Target, a SixA phosphatase family protein from Campylobacter: MKIVYFIRHAKAVHDGTPDFDRGLEQRGFNDARLMAEHLKEKNVKFDKIISSPSKRTMMTAQIFAQVLGHGKNIKEVKELYASSTGRIISVLNDVKDKHGCVAVVGHNEEITEVCELLSDETLGHIPTSGVCAIAFKVASWADVEIGSGKIIYFNSPKKVKNIKNTGNSRIP

Starting nanobody (VHH), numbered sequentially along the chain: EVQLQASGGGLVQAGGSLRLSCAASRSNSVIPTMGWYRQAPGKQRELVASITLILEATYPDSVKGRFAISRDNAENTVYLQMNSLKPEDTAVYYCNTKTLRDEEFWGQGTQVTVSS

Every structure and every effect on binding described here came from computation, and none was measured in an experiment.

## Design 1: p.Pro32Ala and p.Ile54Arg

The starting nanobody served as the first template. Its Pro32, in CDR1, rested on target Gln62 and made a backbone hydrogen bond to Gln66. Its Ile54, in CDR2, lay against target Arg33, Ile63, Gln66 and Val67.

The pair was predicted to weaken binding greatly, and no reliable complex emerged. Losing proline's rigidity or pushing a charge into a largely nonpolar site could each have been responsible.

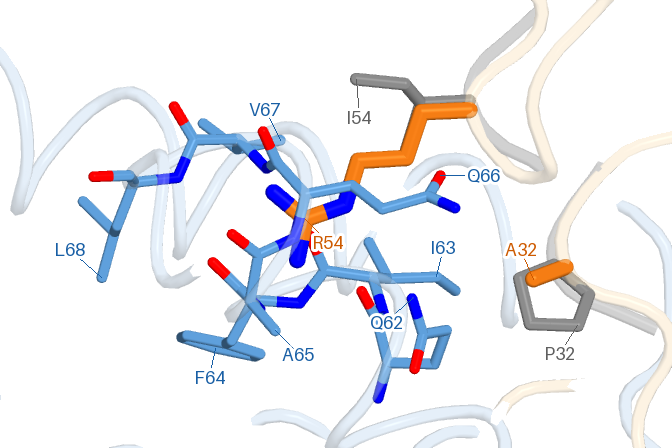
The swaps p.Pro32Ala and p.Ile54Arg laid onto the template's pose, with old side chains gray, new ones orange and target residues Gln62 to Leu68 blue. In every panel, a dashed line is a polar contact in that particular model; the text follows the consensus of the predictions, so the two can differ.

## Design 2: p.Leu53Phe

Leu53 of CDR2 touched the target's helical residues Phe29, Gln62 and Ile63, with a backbone hydrogen bond to Gln66.

Phenylalanine outperformed leucine in silico, and this design became the template. The ring kept those contacts and also reached target Met59, although binder Ser27 lost its backbone hydrogen bond to target Lys55. The larger aromatic side chain probably filled this hydrophobic patch more completely.

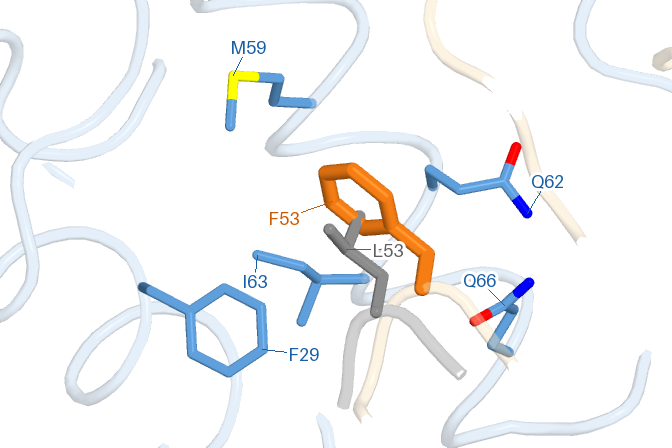
The p.Leu53Phe swap among target Phe29, Met59, Gln62, Ile63 and Gln66.

## Design 3: p.Asn28Gly and p.Phe53Ile

In CDR1, Asn28 hydrogen-bonded to target Asp21 and leaned on Lys55, while the binder's new Phe53 covered the patch around target Met59 and Ile63.

This design underperformed badly in silico and could not be placed on the target with confidence. Glycine has no side chain for hydrogen bonding, and isoleucine has less reach than phenylalanine, so either swap may have mattered.

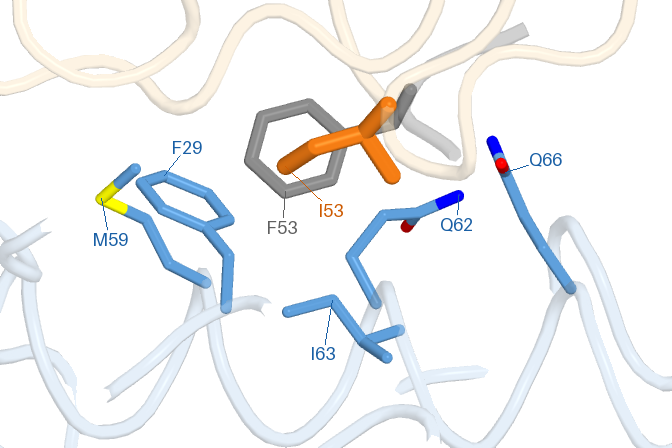
The p.Phe53Ile swap beside target Phe29, Met59 and Ile63.

## Design 4: p.Glu56Lys

Glu56 of CDR2 formed a salt bridge with target Arg33.

Reversing its charge was expected to hurt. Lys56 found no lasting partner on the target. The likely cost was the lost ion pair, perhaps compounded by repulsion between lysine and arginine.

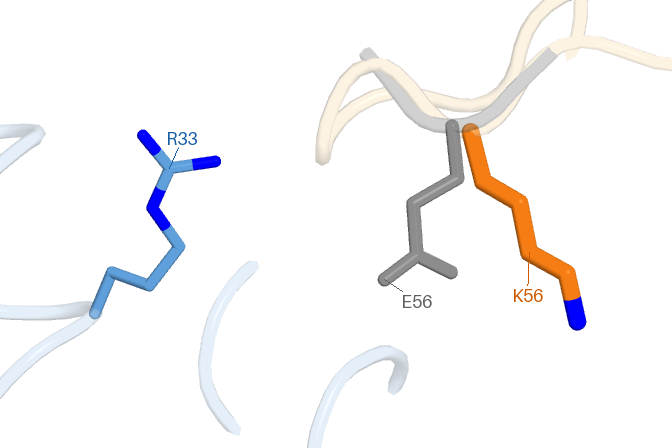
The p.Glu56Lys swap with target Arg33.

## Design 5: p.Thr52Gln and p.Glu56Gly

Both swaps fell in CDR2, where Thr52 only grazed target Gln66 and Glu56 paired with target Arg33.

Predicted binding weakened sharply, with no dependable binding mode. Glycine could not keep the salt bridge, but design 4 had lost that too and suffered less. Extra loop flexibility or the longer side chain at position 52 may have added to the damage.

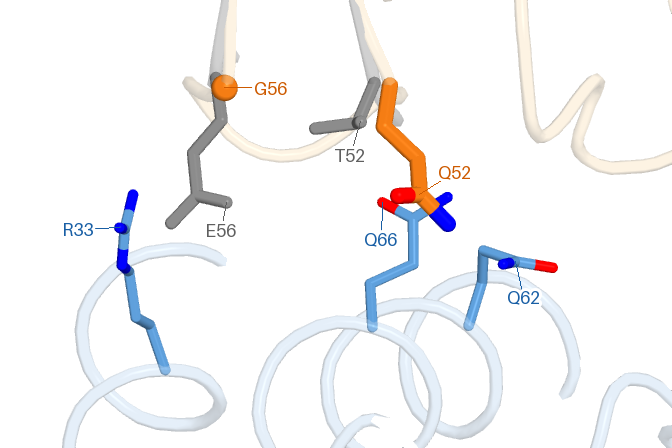
The swaps p.Thr52Gln and p.Glu56Gly on the template's pose, near target Arg33, Gln62 and Gln66.

## Design 6: p.Ile54Ala

In the template, binder Ile54 nestled among target Phe29, Ile63, Gln66 and Val67, with backbone hydrogen bonds to Arg33 and Gln66.

This swap alone was expected to hurt severely, and it left the binder's placement uncertain. Alanine retains the same backbone groups, which suggests that isoleucine's hydrophobic bulk was what anchored this part of CDR2.

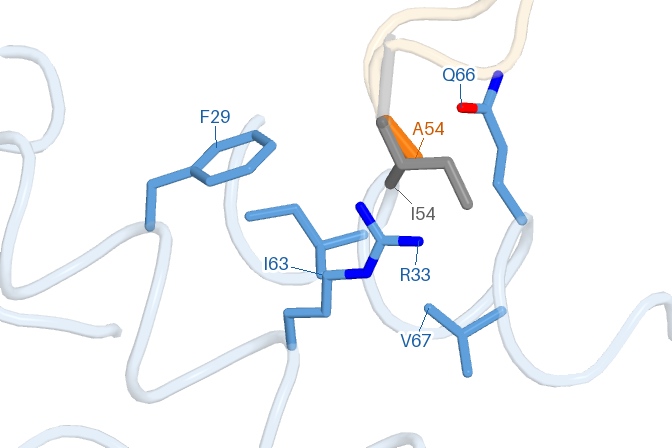
The p.Ile54Ala swap on the template's pose, with target Phe29, Arg33, Ile63, Gln66 and Val67.

## Design 7: p.Asn28Pro and p.Phe53Ile

Binder Asn28 contacted target Asp21 and Lys55, and binder Phe53 lay across target Phe29, Met59, Gln62 and Ile63.

The combination underperformed by a wide margin in silico, yielding no trustworthy complex. Sharing p.Phe53Ile with design 3 made that swap a suspect, but both designs also removed Asn28, so the cause stayed unresolved.

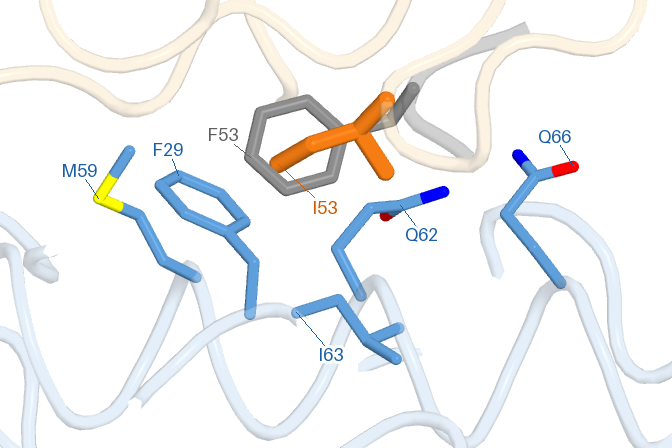
The p.Phe53Ile swap facing target Phe29, Met59, Gln62 and Ile63.

## Design 8: p.Pro32Asn

Here Pro32, the CDR1 residue against target Gln62 and Gln66, was changed on its own.

Asparagine was predicted to weaken binding drastically. No convincing arrangement of the two chains remained. Proline's ring restricts the backbone, and it plausibly held the loop in position for the hydrogen bond to target Gln66, a job that a more flexible polar residue would do poorly.

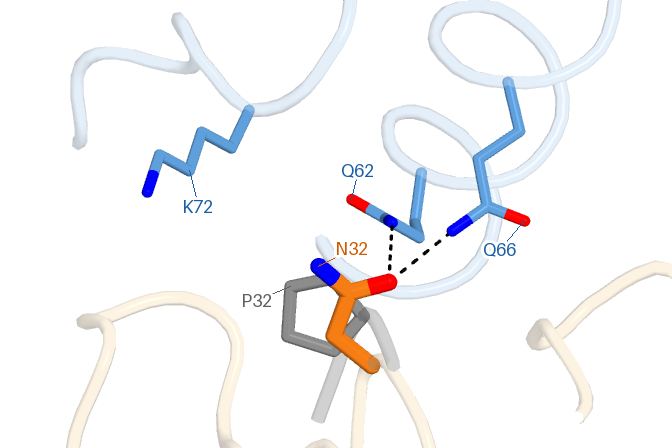
The p.Pro32Asn swap with target Gln62, Gln66 and Lys72.

## Design 9: p.Thr52Asp

Thr52 of CDR2 made only a glancing contact with target Gln66.

Aspartate underperformed the template in silico. It formed a salt bridge with Lys72, in a target loop, but the binder sat in a different pose. The new ion pair apparently did not make up for leaving the earlier arrangement.

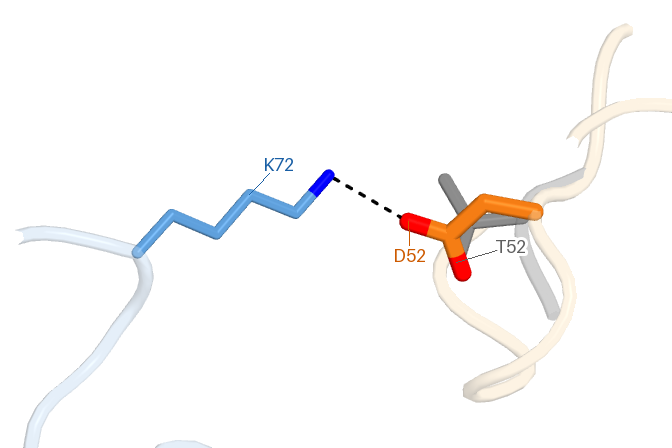
The p.Thr52Asp swap and target Lys72, with the old binder laid onto the new pose.

## Design 10: p.Asn28Tyr and p.Ile54Val

Binder Asn28 supplied the hydrogen bond to target Asp21, and binder Ile54 filled the space by target Phe29, Ile63 and Val67.

Together the swaps were expected to hurt a great deal, and the modelled complex was too uncertain to read. Valine is one carbon smaller and might have underfilled the site, while tyrosine might have been too bulky to replace asparagine. Neither was tested alone.

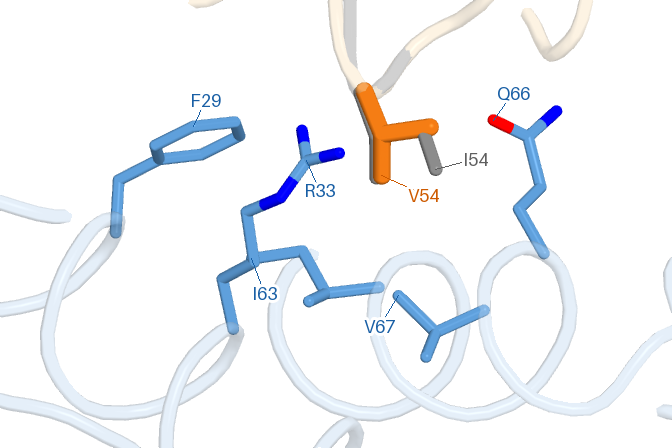
The p.Ile54Val swap among target Phe29, Arg33, Ile63, Gln66 and Val67.

## Design 11: p.Phe53Trp

The ring of binder Phe53 sat against target Phe29, Met59, Gln62 and Ile63.

Enlarging it was predicted to weaken binding severely, and no well-defined pose was found. Since leucine had been accommodated and phenylalanine preferred, the site seemed to have a limit of size or shape that tryptophan's double ring exceeded.

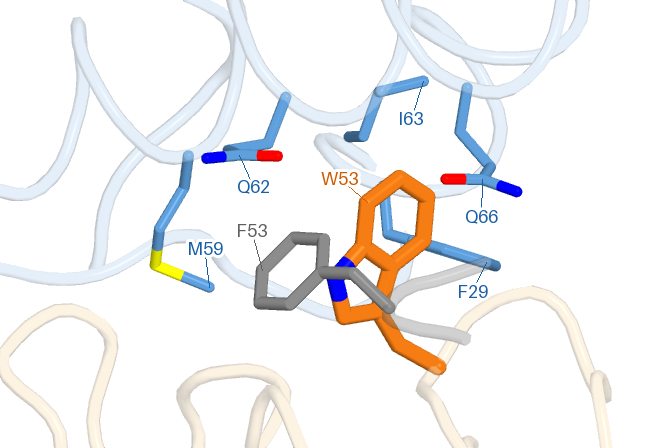
The p.Phe53Trp swap with target Phe29, Met59, Gln62, Ile63 and Gln66.

## Design 12: p.Pro32Gln and p.Phe53Asp

Binder Pro32 and Phe53 both touched target Gln62 and made backbone hydrogen bonds to Gln66, and the phenylalanine also covered the hydrophobic patch.

In silico, this design underperformed heavily and gave no credible docking. Burying aspartate against nonpolar side chains is usually costly, although design 8 suggested that losing the proline could have been enough.

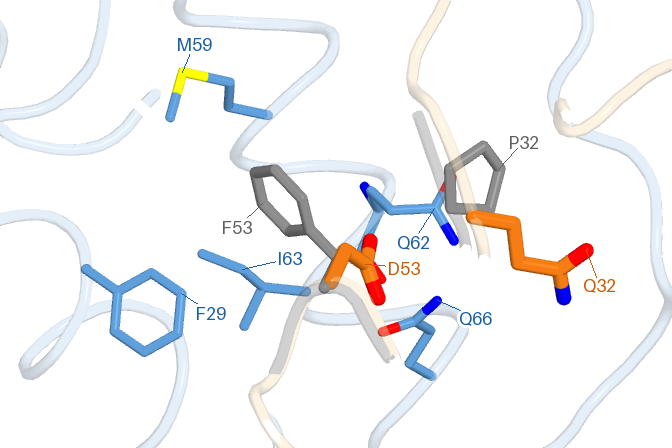
The swaps p.Pro32Gln and p.Phe53Asp on the template's pose, by target Phe29, Met59, Gln62, Ile63 and Gln66.

## Design 13: p.Val30Gly and p.Asp102Gln

Val30 of CDR1 rested on target Met58, Met59 and Gln62, and Asp102 of CDR3 formed a salt bridge with target Lys72.

The pair was predicted to strengthen binding, and both swaps joined Phe53 in the template. Gly30 made a backbone hydrogen bond to target Gln62, whereas Gln102 had no persistent contact. Binder Ala74, in the framework, gained a backbone hydrogen bond to target Lys55, and binder Leu100 reached target Ala65. Binder Phe53 and Ile54 lost their backbone hydrogen bonds to target Gln66, with Phe53 now packing against it instead. A small resettling of the interface may explain the gain, but neither swap could be credited individually.

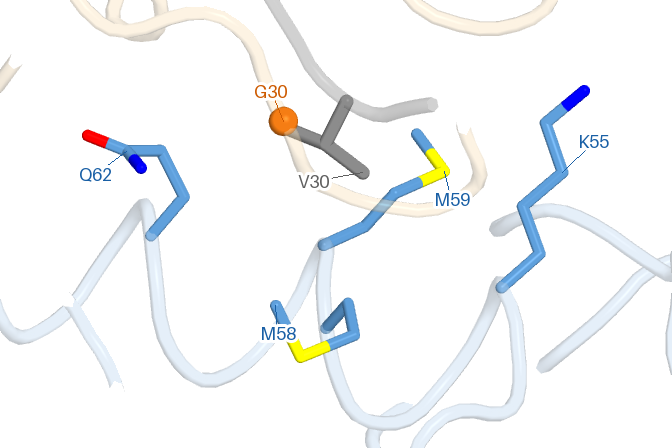
The p.Val30Gly swap near target Lys55, Met58, Met59 and Gln62.

## Design 14: p.Pro32Asn

This swap was repeated on the new template, where binder Pro32 still met target Gln62 and Gln66.

Once more it was expected to hurt badly, and the binder had no reliable position. The changes at binder positions 30 and 102 had evidently not relieved the need for proline's shape or stiffness.

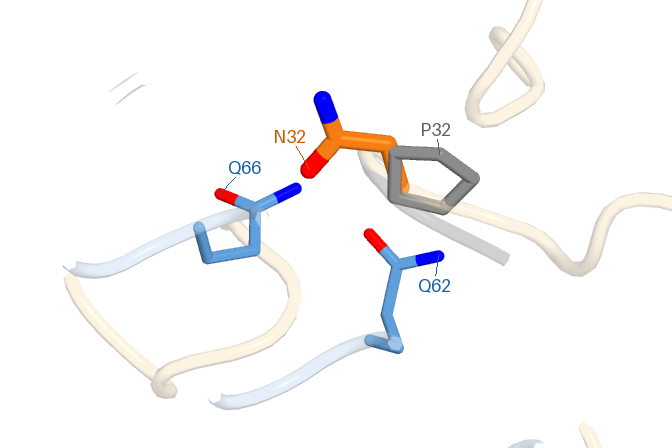
The p.Pro32Asn swap on the template's pose, beside target Gln62 and Gln66.

## Design 15: p.Leu55Pro

Leu55 of CDR2 just brushed target Phe29.

Proline here was predicted to weaken binding. It lightly touched target Arg33, and binder Phe53 regained its backbone hydrogen bond to target Gln66, but binder Ile54 lost contact with target Phe29. Constraining the backbone probably disturbed the fit of that neighbouring anchor.

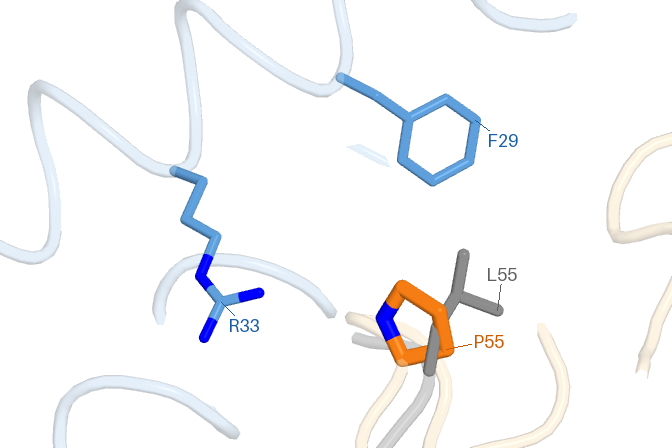
The p.Leu55Pro swap with target Phe29 and Arg33.

## Design 16: p.Thr33Arg

The binder's Thr33, in CDR1, had only marginal contact with target Gln66.

Predicted binding was essentially unchanged, so the template kept threonine. The arginine did not engage the target consistently, which likely explains why it was tolerated. A hydrogen bond appeared between binder Glu103 and target Asn73, without evident benefit.

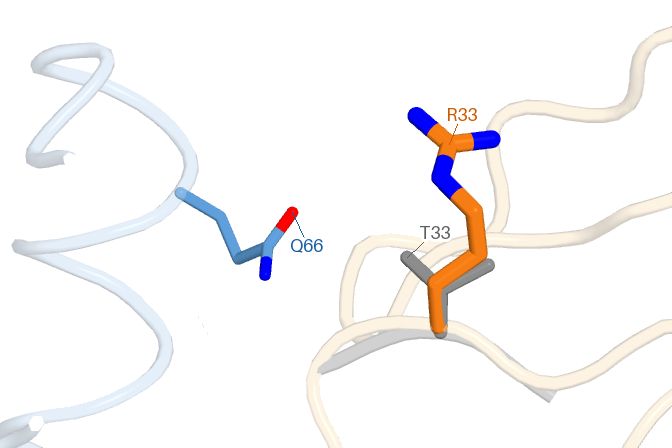
The p.Thr33Arg swap and target Gln66.

## Design 17: p.Gly30Pro

Gly30 of CDR1 met the target through a backbone hydrogen bond to Gln62.

Proline was expected to help, and it was carried into the template. In place of that bond, it restored the packing on target Met58, Met59 and Gln62 that valine had once provided. Binder Asn28 gained a hydrogen bond to the backbone of target Phe20, and binder Ser29 gained one to target Glu76. Binder Phe53 traded its packing on target Gln66 for the earlier backbone bond, while binder Leu100 lost a backbone bond to target Asn73. Proline may have combined nonpolar contact with a loop shape that glycine could reach more easily than valine.

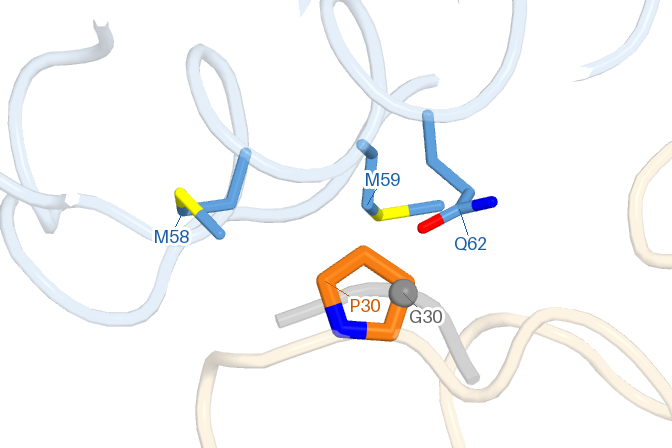
The p.Gly30Pro swap against target Met58, Met59 and Gln62.

## Design 18: p.Pro32Asn and p.Thr52Asp

Binder Pro32 still lay on target Gln62 and bonded to Gln66, which binder Thr52 scarcely reached.

This design greatly underperformed in silico, with no clear binding mode. Each swap had been unfavorable alone on an earlier template, and nothing suggested that they compensated for each other.

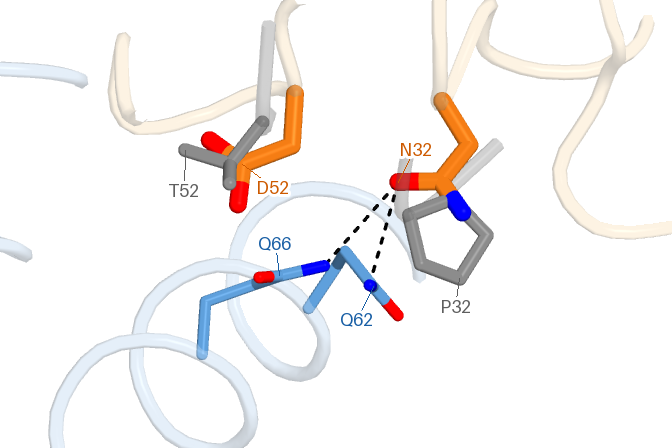
The swaps p.Pro32Asn and p.Thr52Asp with target Gln62 and Gln66.

## The best design and what the predictions favored

Design 17 was the best overall. Carrying p.Val30Pro, p.Leu53Phe and p.Asp102Gln, it far outperformed the starting nanobody in silico and had a confidently modelled interface.

Final sequence: EVQLQASGGGLVQAGGSLRLSCAASRSNSPIPTMGWYRQAPGKQRELVASITFILEATYPDSVKGRFAISRDNAENTVYLQMNSLKPEDTAVYYCNTKTLRQEEFWGQGTQVTVSS

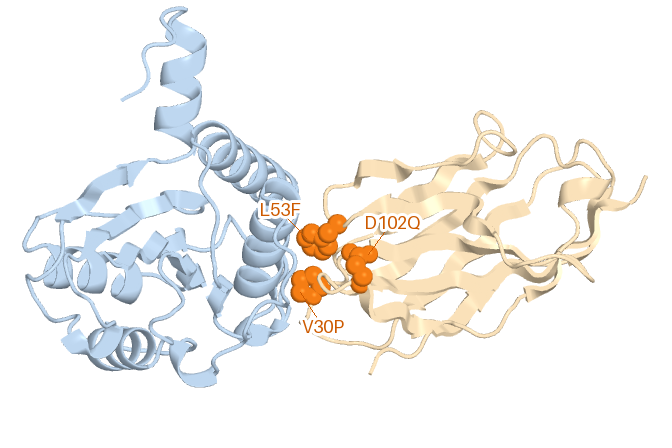
The whole final complex, with the target pale blue, the binder pale orange and the side chains that differ from the start as orange spheres.

The predictions favored a closely fitted hydrophobic CDR2 on the target helices bearing Phe29, Met59, Ile63 and Val67. In the binder, that meant phenylalanine at 53 and isoleucine at 54, followed by leucine at 55 and glutamate at 56 to pair with target Arg33. In CDR1 they favored prolines at 30 and 32, both against target Gln62. Binder Asn28 and Ser29 added hydrogen bonds, although their individual value was never isolated. In CDR3, Leu100 and Arg101 lay on the target loop around Lys72 and Asn73, and the salt bridge from binder position 102 was dispensable, at least alongside the change at 30.

The single swaps to avoid, by these predictions, were asparagine at binder position 32, tryptophan at 53 and alanine at 54, with smaller penalties for aspartate at 52, proline at 55 and lysine at 56. Side-chain size and backbone rigidity were favored only where they suited the particular position.